# Changes to a nanobody against thymidylate kinase

The target was thymidylate kinase from Myxococcota.

Target sequence: MRESGGRFIAIEGIDGSGTTLQTRALAHWLRQRGHEVHETREPSGGAIGRLIRERLHVEAEPIDPAALALLFAADRLEHIAHEIDPARRRGGVVVSDRYLLSSLAYQSLDCDLDWVRSINQAAPAPDFYIFLRVPAEVAFARIQRRAAEGAAVSERFDALELQRRVARLYDAARERGDLGEIVVLDGTLPPDQVTAQIGEACAQRGL

Starting nanobody (numbered sequentially along the chain): EVQLVESGGGVVQPGGSLRLSCVASRIIIFDNEMAWYRQTPGNQRDWLATIGFYSITYYADSVKGRFTVSRDNAKNTVYLQMNSLRPEDTALYYCRDLGYDYWGQGTLVTVSS

Here is the predicted structure of the unmutated complex.
């Protein structure tokens, strides 16, 4: 089985950073260059991923944050076994909209970051991450469909502060040095320019 | 291609409640950031609420405490629960998929005595 023939790329960022758009754009860019591409996301479409989505439903019974973190870790291992690794072994490029870095950012809102890392120790690193770095104010303005002239802070400071917390947790996670290569890009650029930078990073790595 | 269809609009008395639904034509799209907006005649669309990754929710001050956004991925549906409705909530309500930048056609809510 040719493990080195395929690649695994994860795209990460806070709400409003464009991870979904750029995952699609990267998959298209890779296909135009002749790659077989498998687009995916986390939580996965598998049984554990569906359970996660059910437990995040507003009408669901509250779930212990540690239990939720364990569900994400379990879903990740199933996702790798059933989707990511098979596609890579066929020589494909897997592009995931979110992966382990998302867990470190979001689950560390309520759990210890080192513990969240430890429960994910069996999950392999991707070949590299693309981290779309966007200031929380800019990302929040995008969620509100505000002008691109700069971040306009709404009167909802609590929601913006949550975005700031998640952004800081992404920074703390990527500074750990134990996650593999993380390519940090300026996500505030126009979407087509972000896509071009992602493509350049991929081309530099033999894609 | 994703199509978004809003429903649940109608006429309601002040103080009443309505639940709007937004159904996507493709099942897996609703992991994206999804938002609700409204538009009154002669005005731009106003953002109301967004549900993002991890089901984190965001609200405009004008609807905080009265409106709740939620998502049911099994039904590929996003909801806007509107309580304590006021005449100024009369508008055409739209959902939007922020990941793919798709809009629905809107559903009309009229709050009048």
């Amino acid at each position: 089985m040719r493990e080195s023939g395929g690649r695994f790329i994860a795209i990460e960022g806070i709400d409003g950073s464009g991870t979904t758009l750029q995952t699609r754009a990267l998959a298209h860019w890779l296909r135009q260059r002749g790659h077989e591409v498998h687009e995916t996301r986390e939580p996965s479409g598998g049984a554990i991923g569906r359970l996660i989505r059910e437990r995040l439903h507003v009408e669901a019974e509250p779930i212990d944050p540690a239990a939720l973190a364990l569900l994400f870790a379990a879903d990740r291992l199933e996702h790798i076994a059933h989707e990511i690794d098979p596609a890579r072994r066929r020589g494909g490029v897997v592009v995931s909209d979110r992966y382990l870095l998302s867990s470190l950012a979001y689950q560390s809102l309520d759990c210890d970051l080192d513990w969240v890392r430890s429960i994910n120790q069996a999950a392999p690193a991707p070949d590299f991450y693309i981290f779309l770095r966007v200031p929380a104010e800019v990302a929040f303005a995008r969620i509100q469909r505000r002008a691109a002239e700069g971040a306009a802070v709404s009167e909802r400071f609590d929601a913006l502060e949550l975005q700031r917390r998640v952004a800081r947790l992404y920074d703390a996670a990527r500074e750990r040095g134990d996650l593999g290569e993380i390519v940090v890009l300026d996500g505030t650029l126009p979407p087509d320019q972000v896509t071009a930078q992602i493509g350049e990073a991929c081309a530099q790595r033999g894609l | 291609e994703v199509q978004l269809v809003e429903s649940g609009g109608g006429v309601v008395q002040p103080g009443g409640s309505l639940r709007l639904s937004c159904v996507a034509s493709r099942i897996i799209i609703f992991d994206n950031e999804m938002a609700w907006y409204r538009q009154t005649p002669g005005n731009q669309r106003d953002w109301l609420a967004t549900i993002g990754f991890y089901s984190i929710t965001y609200y405009a001050d004008s609807v905080k405490g009265r409106f709740t956004v939620s998502r049911d991925n099994a039904k590929n549906t996003v909801y806007l629960q509107m309580n304590s409705l006021r005449p100024e909530d009369t508008a055409l309500y739209y959902c939007r998929d922020l990941g793919y930048d798709y809009w629905g056609q809107g559903t009309l809510v009229t709050v009048s005595s």

All structures and outcomes here were computed, with each predicted complex scored at its interface, and none was measured.

## L98->D

This variant was a better predicted binder than the starting design and became the template. In the binder's CDR3, L98 had only grazed target I143, and aspartate made no lasting contact. Elsewhere, binder Y37 gained a hydrogen bond to target R145, while binder K64 lost its salt bridge to target D158. These contacts did not clearly explain the gain.

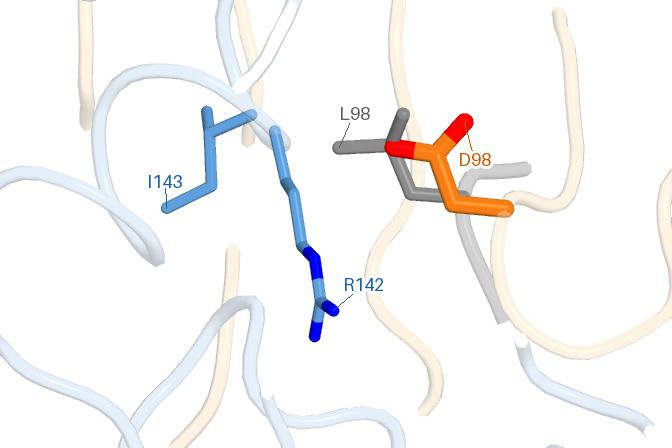
L98->D near target R142 and I143, with the old side chain gray, the new one orange and target residues blue. In every panel, a dashed line is a polar contact in that particular model; only those that persist from model to model count as bonds in the text.

## F53->I + G99->S

The pair was inferior by the score, so the template stayed. In CDR2, F53 had rested against target R98, S102 and Y106. Isoleucine kept the backbone hydrogen bond to target D15 but lost S102, and neighboring binder Y54 left target L68 and Q107. In CDR3, S99 settled against target T20. A branched side chain may have filled the phenyl ring's space poorly, though neither change was isolated.

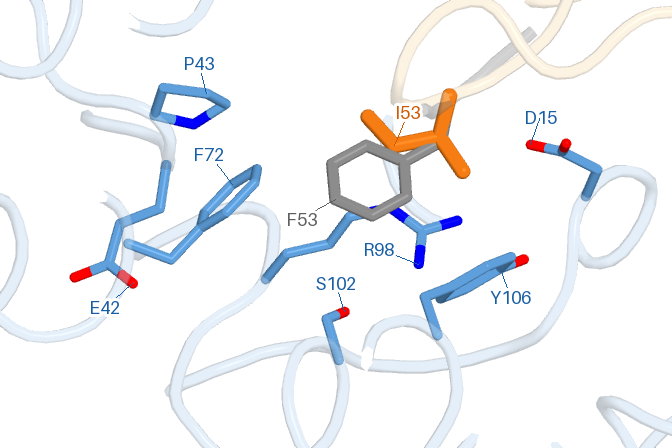
F53->I among target D15, R98, S102 and Y106.

## E33->Q + Y54->S

These changes were predicted to diminish binding greatly and were dropped. Q33, in CDR1, kept glutamate's contacts with target D15 and G16 without placing a negative charge beside D15. In CDR2, however, Y54 had lain against target L68, F72, Y106 and Q107, and serine was too short to do more than brush that patch. Losing the ring was the likelier cause.

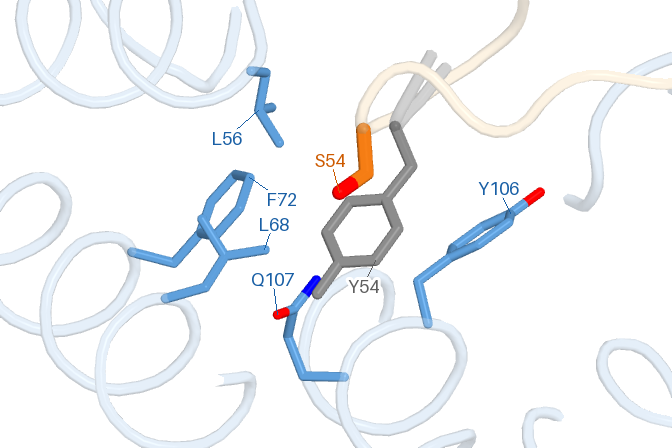
Y54->S facing target L68, F72, Y106 and Q107.

## F30->Y + E33->L

This CDR1 variant was superior by the score and became the new template. Y30 lay against target R41 and R53, as phenylalanine had. L33 gave up a hydrogen bond to the backbone of target G16, but removed the like charge beside D15 and added contact with I143. Binder F53 also reached target P43. Trading repulsion for nonpolar contact plausibly helped, although the two changes shared the credit.

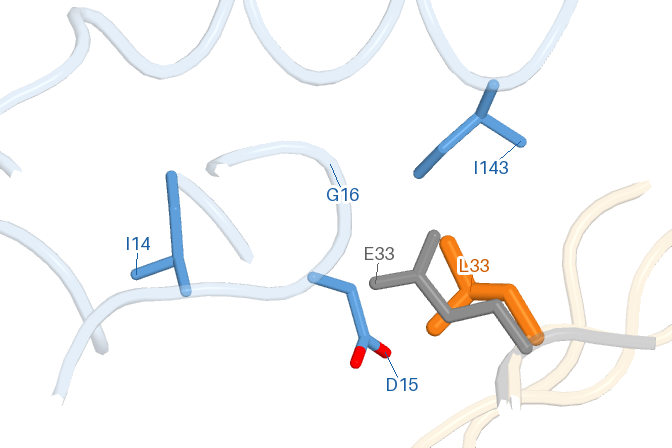
E33->L beside target D15, G16 and I143.

## G52->Y + S55->V

The result was a far poorer predicted binder, and the template stood. The complex could not be modelled reliably, so the new contacts were unknown. In the template's CDR2, G52 sat near target D15 and S55 hydrogen-bonded to the backbone of target L56. A bulky ring in place of glycine may have crowded the loop, and valine had no hydroxyl to offer.

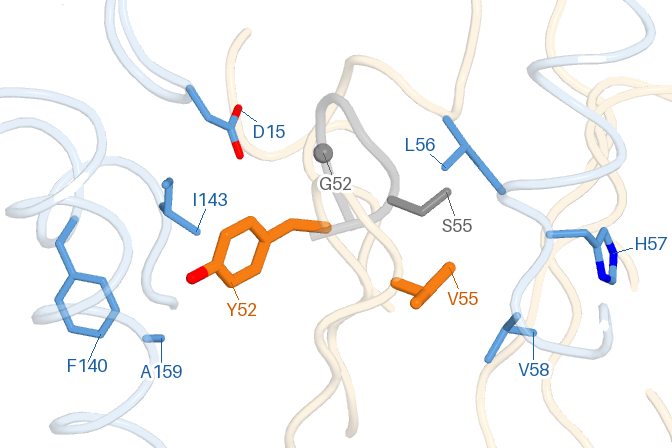
G52->Y + S55->V with target D15, L56 and I143.

## D31->E + F53->Y

These conservative changes were predicted to diminish binding and were not kept. In CDR1, E31 preserved the salt bridge to target R53 and added contact with P43. Binder Y53 retained phenylalanine's contacts except the one with P43. With so much preserved, the contacts gave no clear reason for the decline.

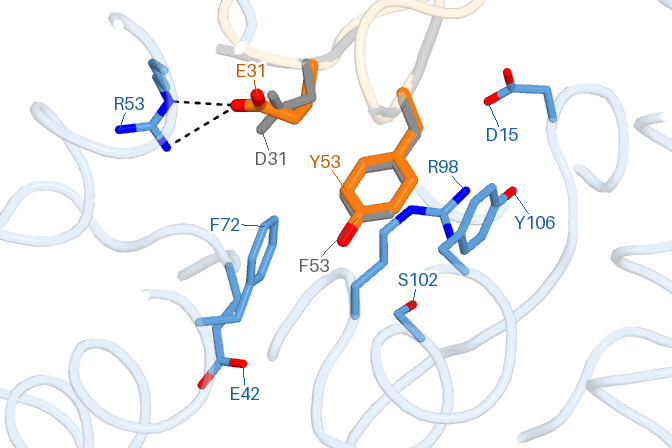
D31->E + F53->Y near target D15, R53, R98 and Y106.

## D31->N + S55->P

By the score, this variant was inferior to the template, which remained. Neutral N31 exchanged the salt bridge to target R53 for contact with R41 and a hydrogen bond to the E42 backbone. P55 still touched target L56 but could not donate a hydrogen bond, and binder I56 lost target Y106. Either missing polar link could have mattered.

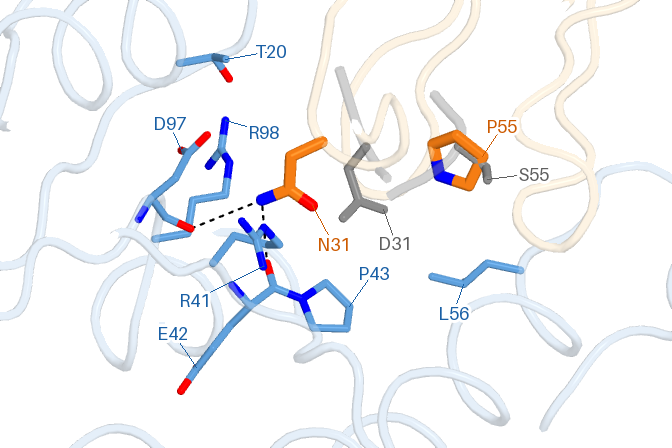
D31->N + S55->P near target R41, E42 and L56.

## T50->N + Y100->R

This pair made a much poorer predicted binder and was discarded. In CDR2, N50 touched target I143 as threonine had, though with a more polar group. In CDR3, Y100 had leaned on target R24 and hydrogen-bonded to it. Arginine reached target T20, but lost that bond and brought a positive charge next to R24. Repulsion probably contributed, and the mismatch at position 50 may have too.

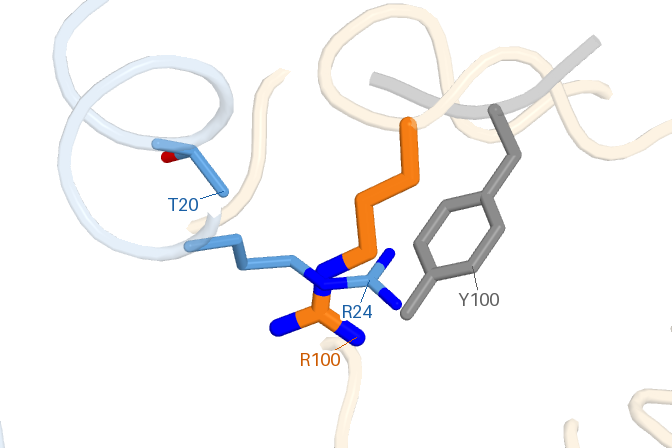
Y100->R beside target T20 and R24.

## N32->T + S55->V

The variant was far inferior by the score and was set aside. In CDR1, both asparagine and threonine merely skimmed target T20. V55 lost serine's hydrogen bond and most of its contact with target L56. Binder Y30 also shifted from target R41 toward P43 and L56. The clearest direct loss was at position 55, although T32 could have altered its own loop.

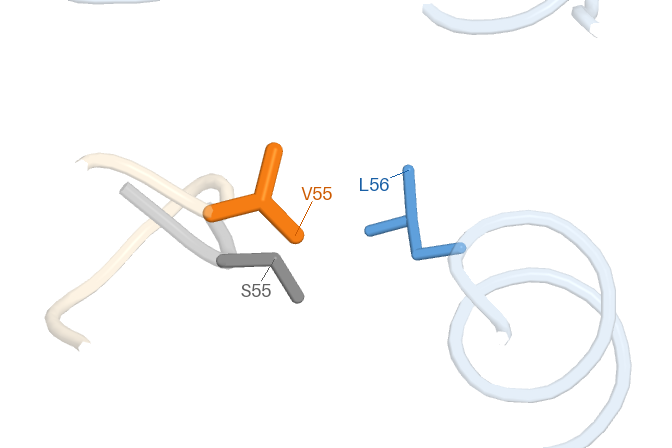
S55->V next to target L56.

## F53->L + S55->D

Together these were predicted to diminish binding sharply, leaving the template in place. No dependable arrangement of the complex emerged. Leucine removed the ring that had met target P43, R98, S102 and Y106, while aspartate replaced the hydroxyl that had bonded to the L56 backbone with a charged group. Disturbing both CDR2 anchors may have unseated the loop.

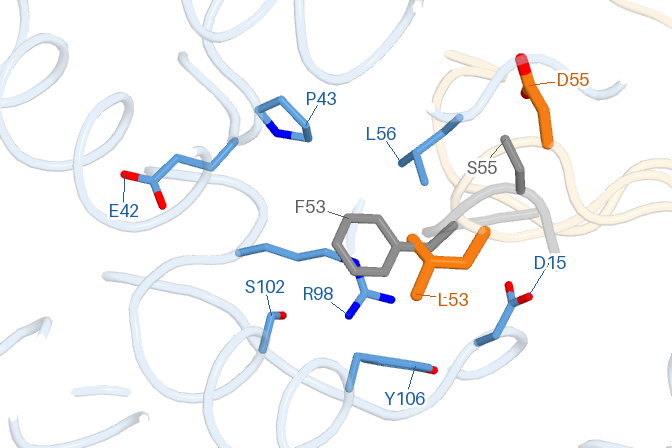
F53->L + S55->D with target P43, L56, R98 and Y106.

## D31->S + R96->K

This variant was a far poorer predicted binder and was not carried forward. S31 lost the salt bridge to target R53 and made only faint contacts. In CDR3, R96 had hardly met target R145, whereas lysine placed its positive charge close by. A lost attraction and an added repulsion offered a likely explanation.

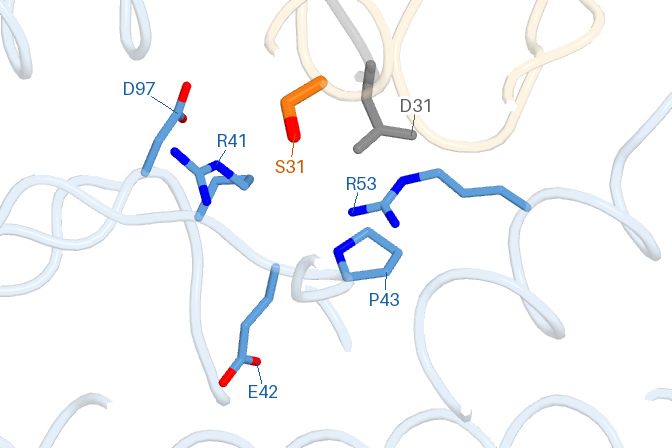
D31->S near target R41, E42, P43 and R53.

## Y30->E + T50->M

The score placed this pair far below the template, which was retained. E30 formed a salt bridge with target R41 and still touched R53, and M50 reached target F140 as well as I143. However, binder Y58 lost its close fit against target D15 and F140, and binder S55 lost its hydrogen bond. The larger methionine may have displaced Y58, offsetting the new contacts.

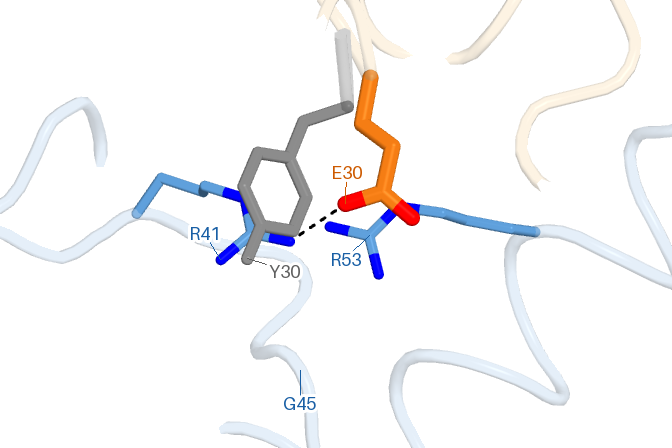
Y30->E near target R41, G45 and R53.

## L33->N

This single change was predicted to diminish binding, so leucine stayed. Asparagine still touched target D15 but no longer I143, and a new salt bridge between binder D61 and target R156 did not compensate. Since both side chains were neutral, the comparison suggested that leucine supplied useful nonpolar contact, beyond simply avoiding a charge near D15.

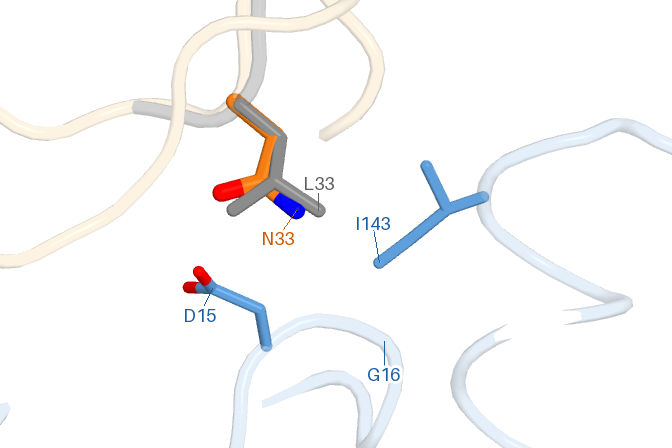
L33->N beside target D15, G16 and I143.

## Y58->I

Isoleucine here was far inferior by the score and was rejected. It kept contact with target F140, I143 and A159, but lost Q163 and both the contact and the hydrogen bond with D15. Binder W47 also left target I143. This CDR2 position apparently needed tyrosine's reach and hydrogen bonding as well as a nonpolar surface.

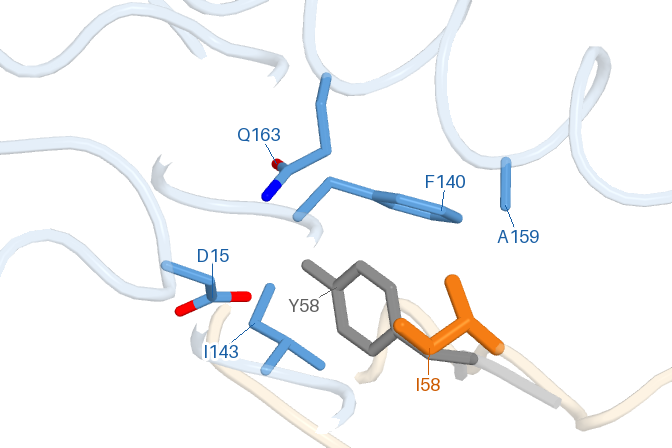
Y58->I among target D15, F140, I143, A159 and Q163.

## Y54->Q

Glutamine gave a poorer predicted binder, and the template was unchanged. It stayed against target F72 and Y106 and hydrogen-bonded to Q107, but lost L68. Neighboring binder S55 also let go of target L56. Like the earlier serine variant, this suggested that the patch suited a broad aromatic ring better than a smaller polar side chain.

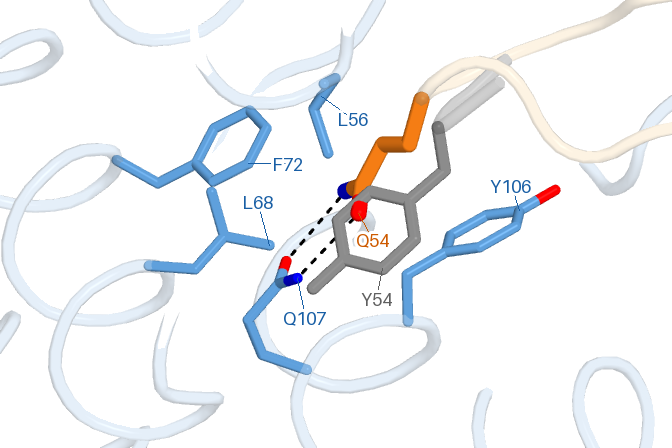
Y54->Q facing target L68, F72, Y106 and Q107.

## The overall best design

The best design carried F30->Y + E33->L + L98->D. It was a far better predicted binder than the start, with a confidently modelled interface.

Final sequence: EVQLVESGGGVVQPGGSLRLSCVASRIIIYDNLMAWYRQTPGNQRDWLATIGFYSITYYADSVKGRFTVSRDNAKNTVYLQMNSLRPEDTALYYCRDDGYDYWGQGTLVTVSS

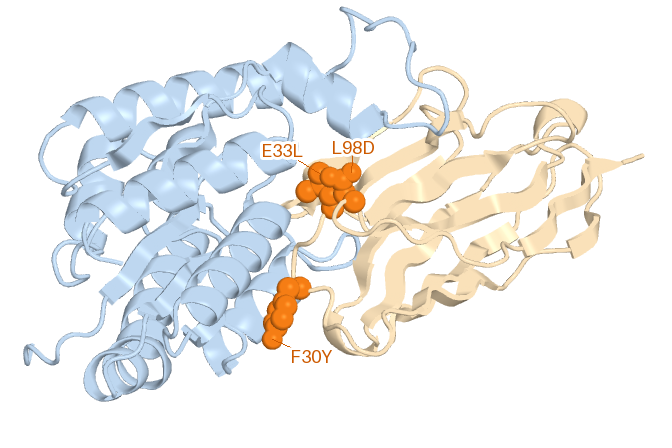
The final complex, with the target pale blue, the binder pale orange and side chains that differ from the start as orange spheres.

## What this target wants from a binder

The predictions favored an interface built around aromatic side chains in CDR2. Binder Y58 bridged target D15 and the nonpolar F140, I143 and A159, while binder Y54 covered target L68, F72, Y106 and Q107. Replacing either alone diminished predicted binding. Binder F53, against target R98, S102 and Y106, and the small hydroxyl-bearing S55, at the target L56 backbone, also appeared worth keeping, as did T50 and G52, though all were changed only in pairs.

In CDR1, the predictions favored nonpolar leucine at 33 against target I143, an aromatic ring at 30 against target R41 and R53, and aspartate at 31 paired with R53. In CDR3, they favored tyrosine at 100 beside target R24 and, for unclear reasons, aspartate over leucine at 98.

They argued against shrinking the CDR2 rings or crowding that loop, and more tentatively against negative charge beside target D15 or positive charge close to target R24 and R145.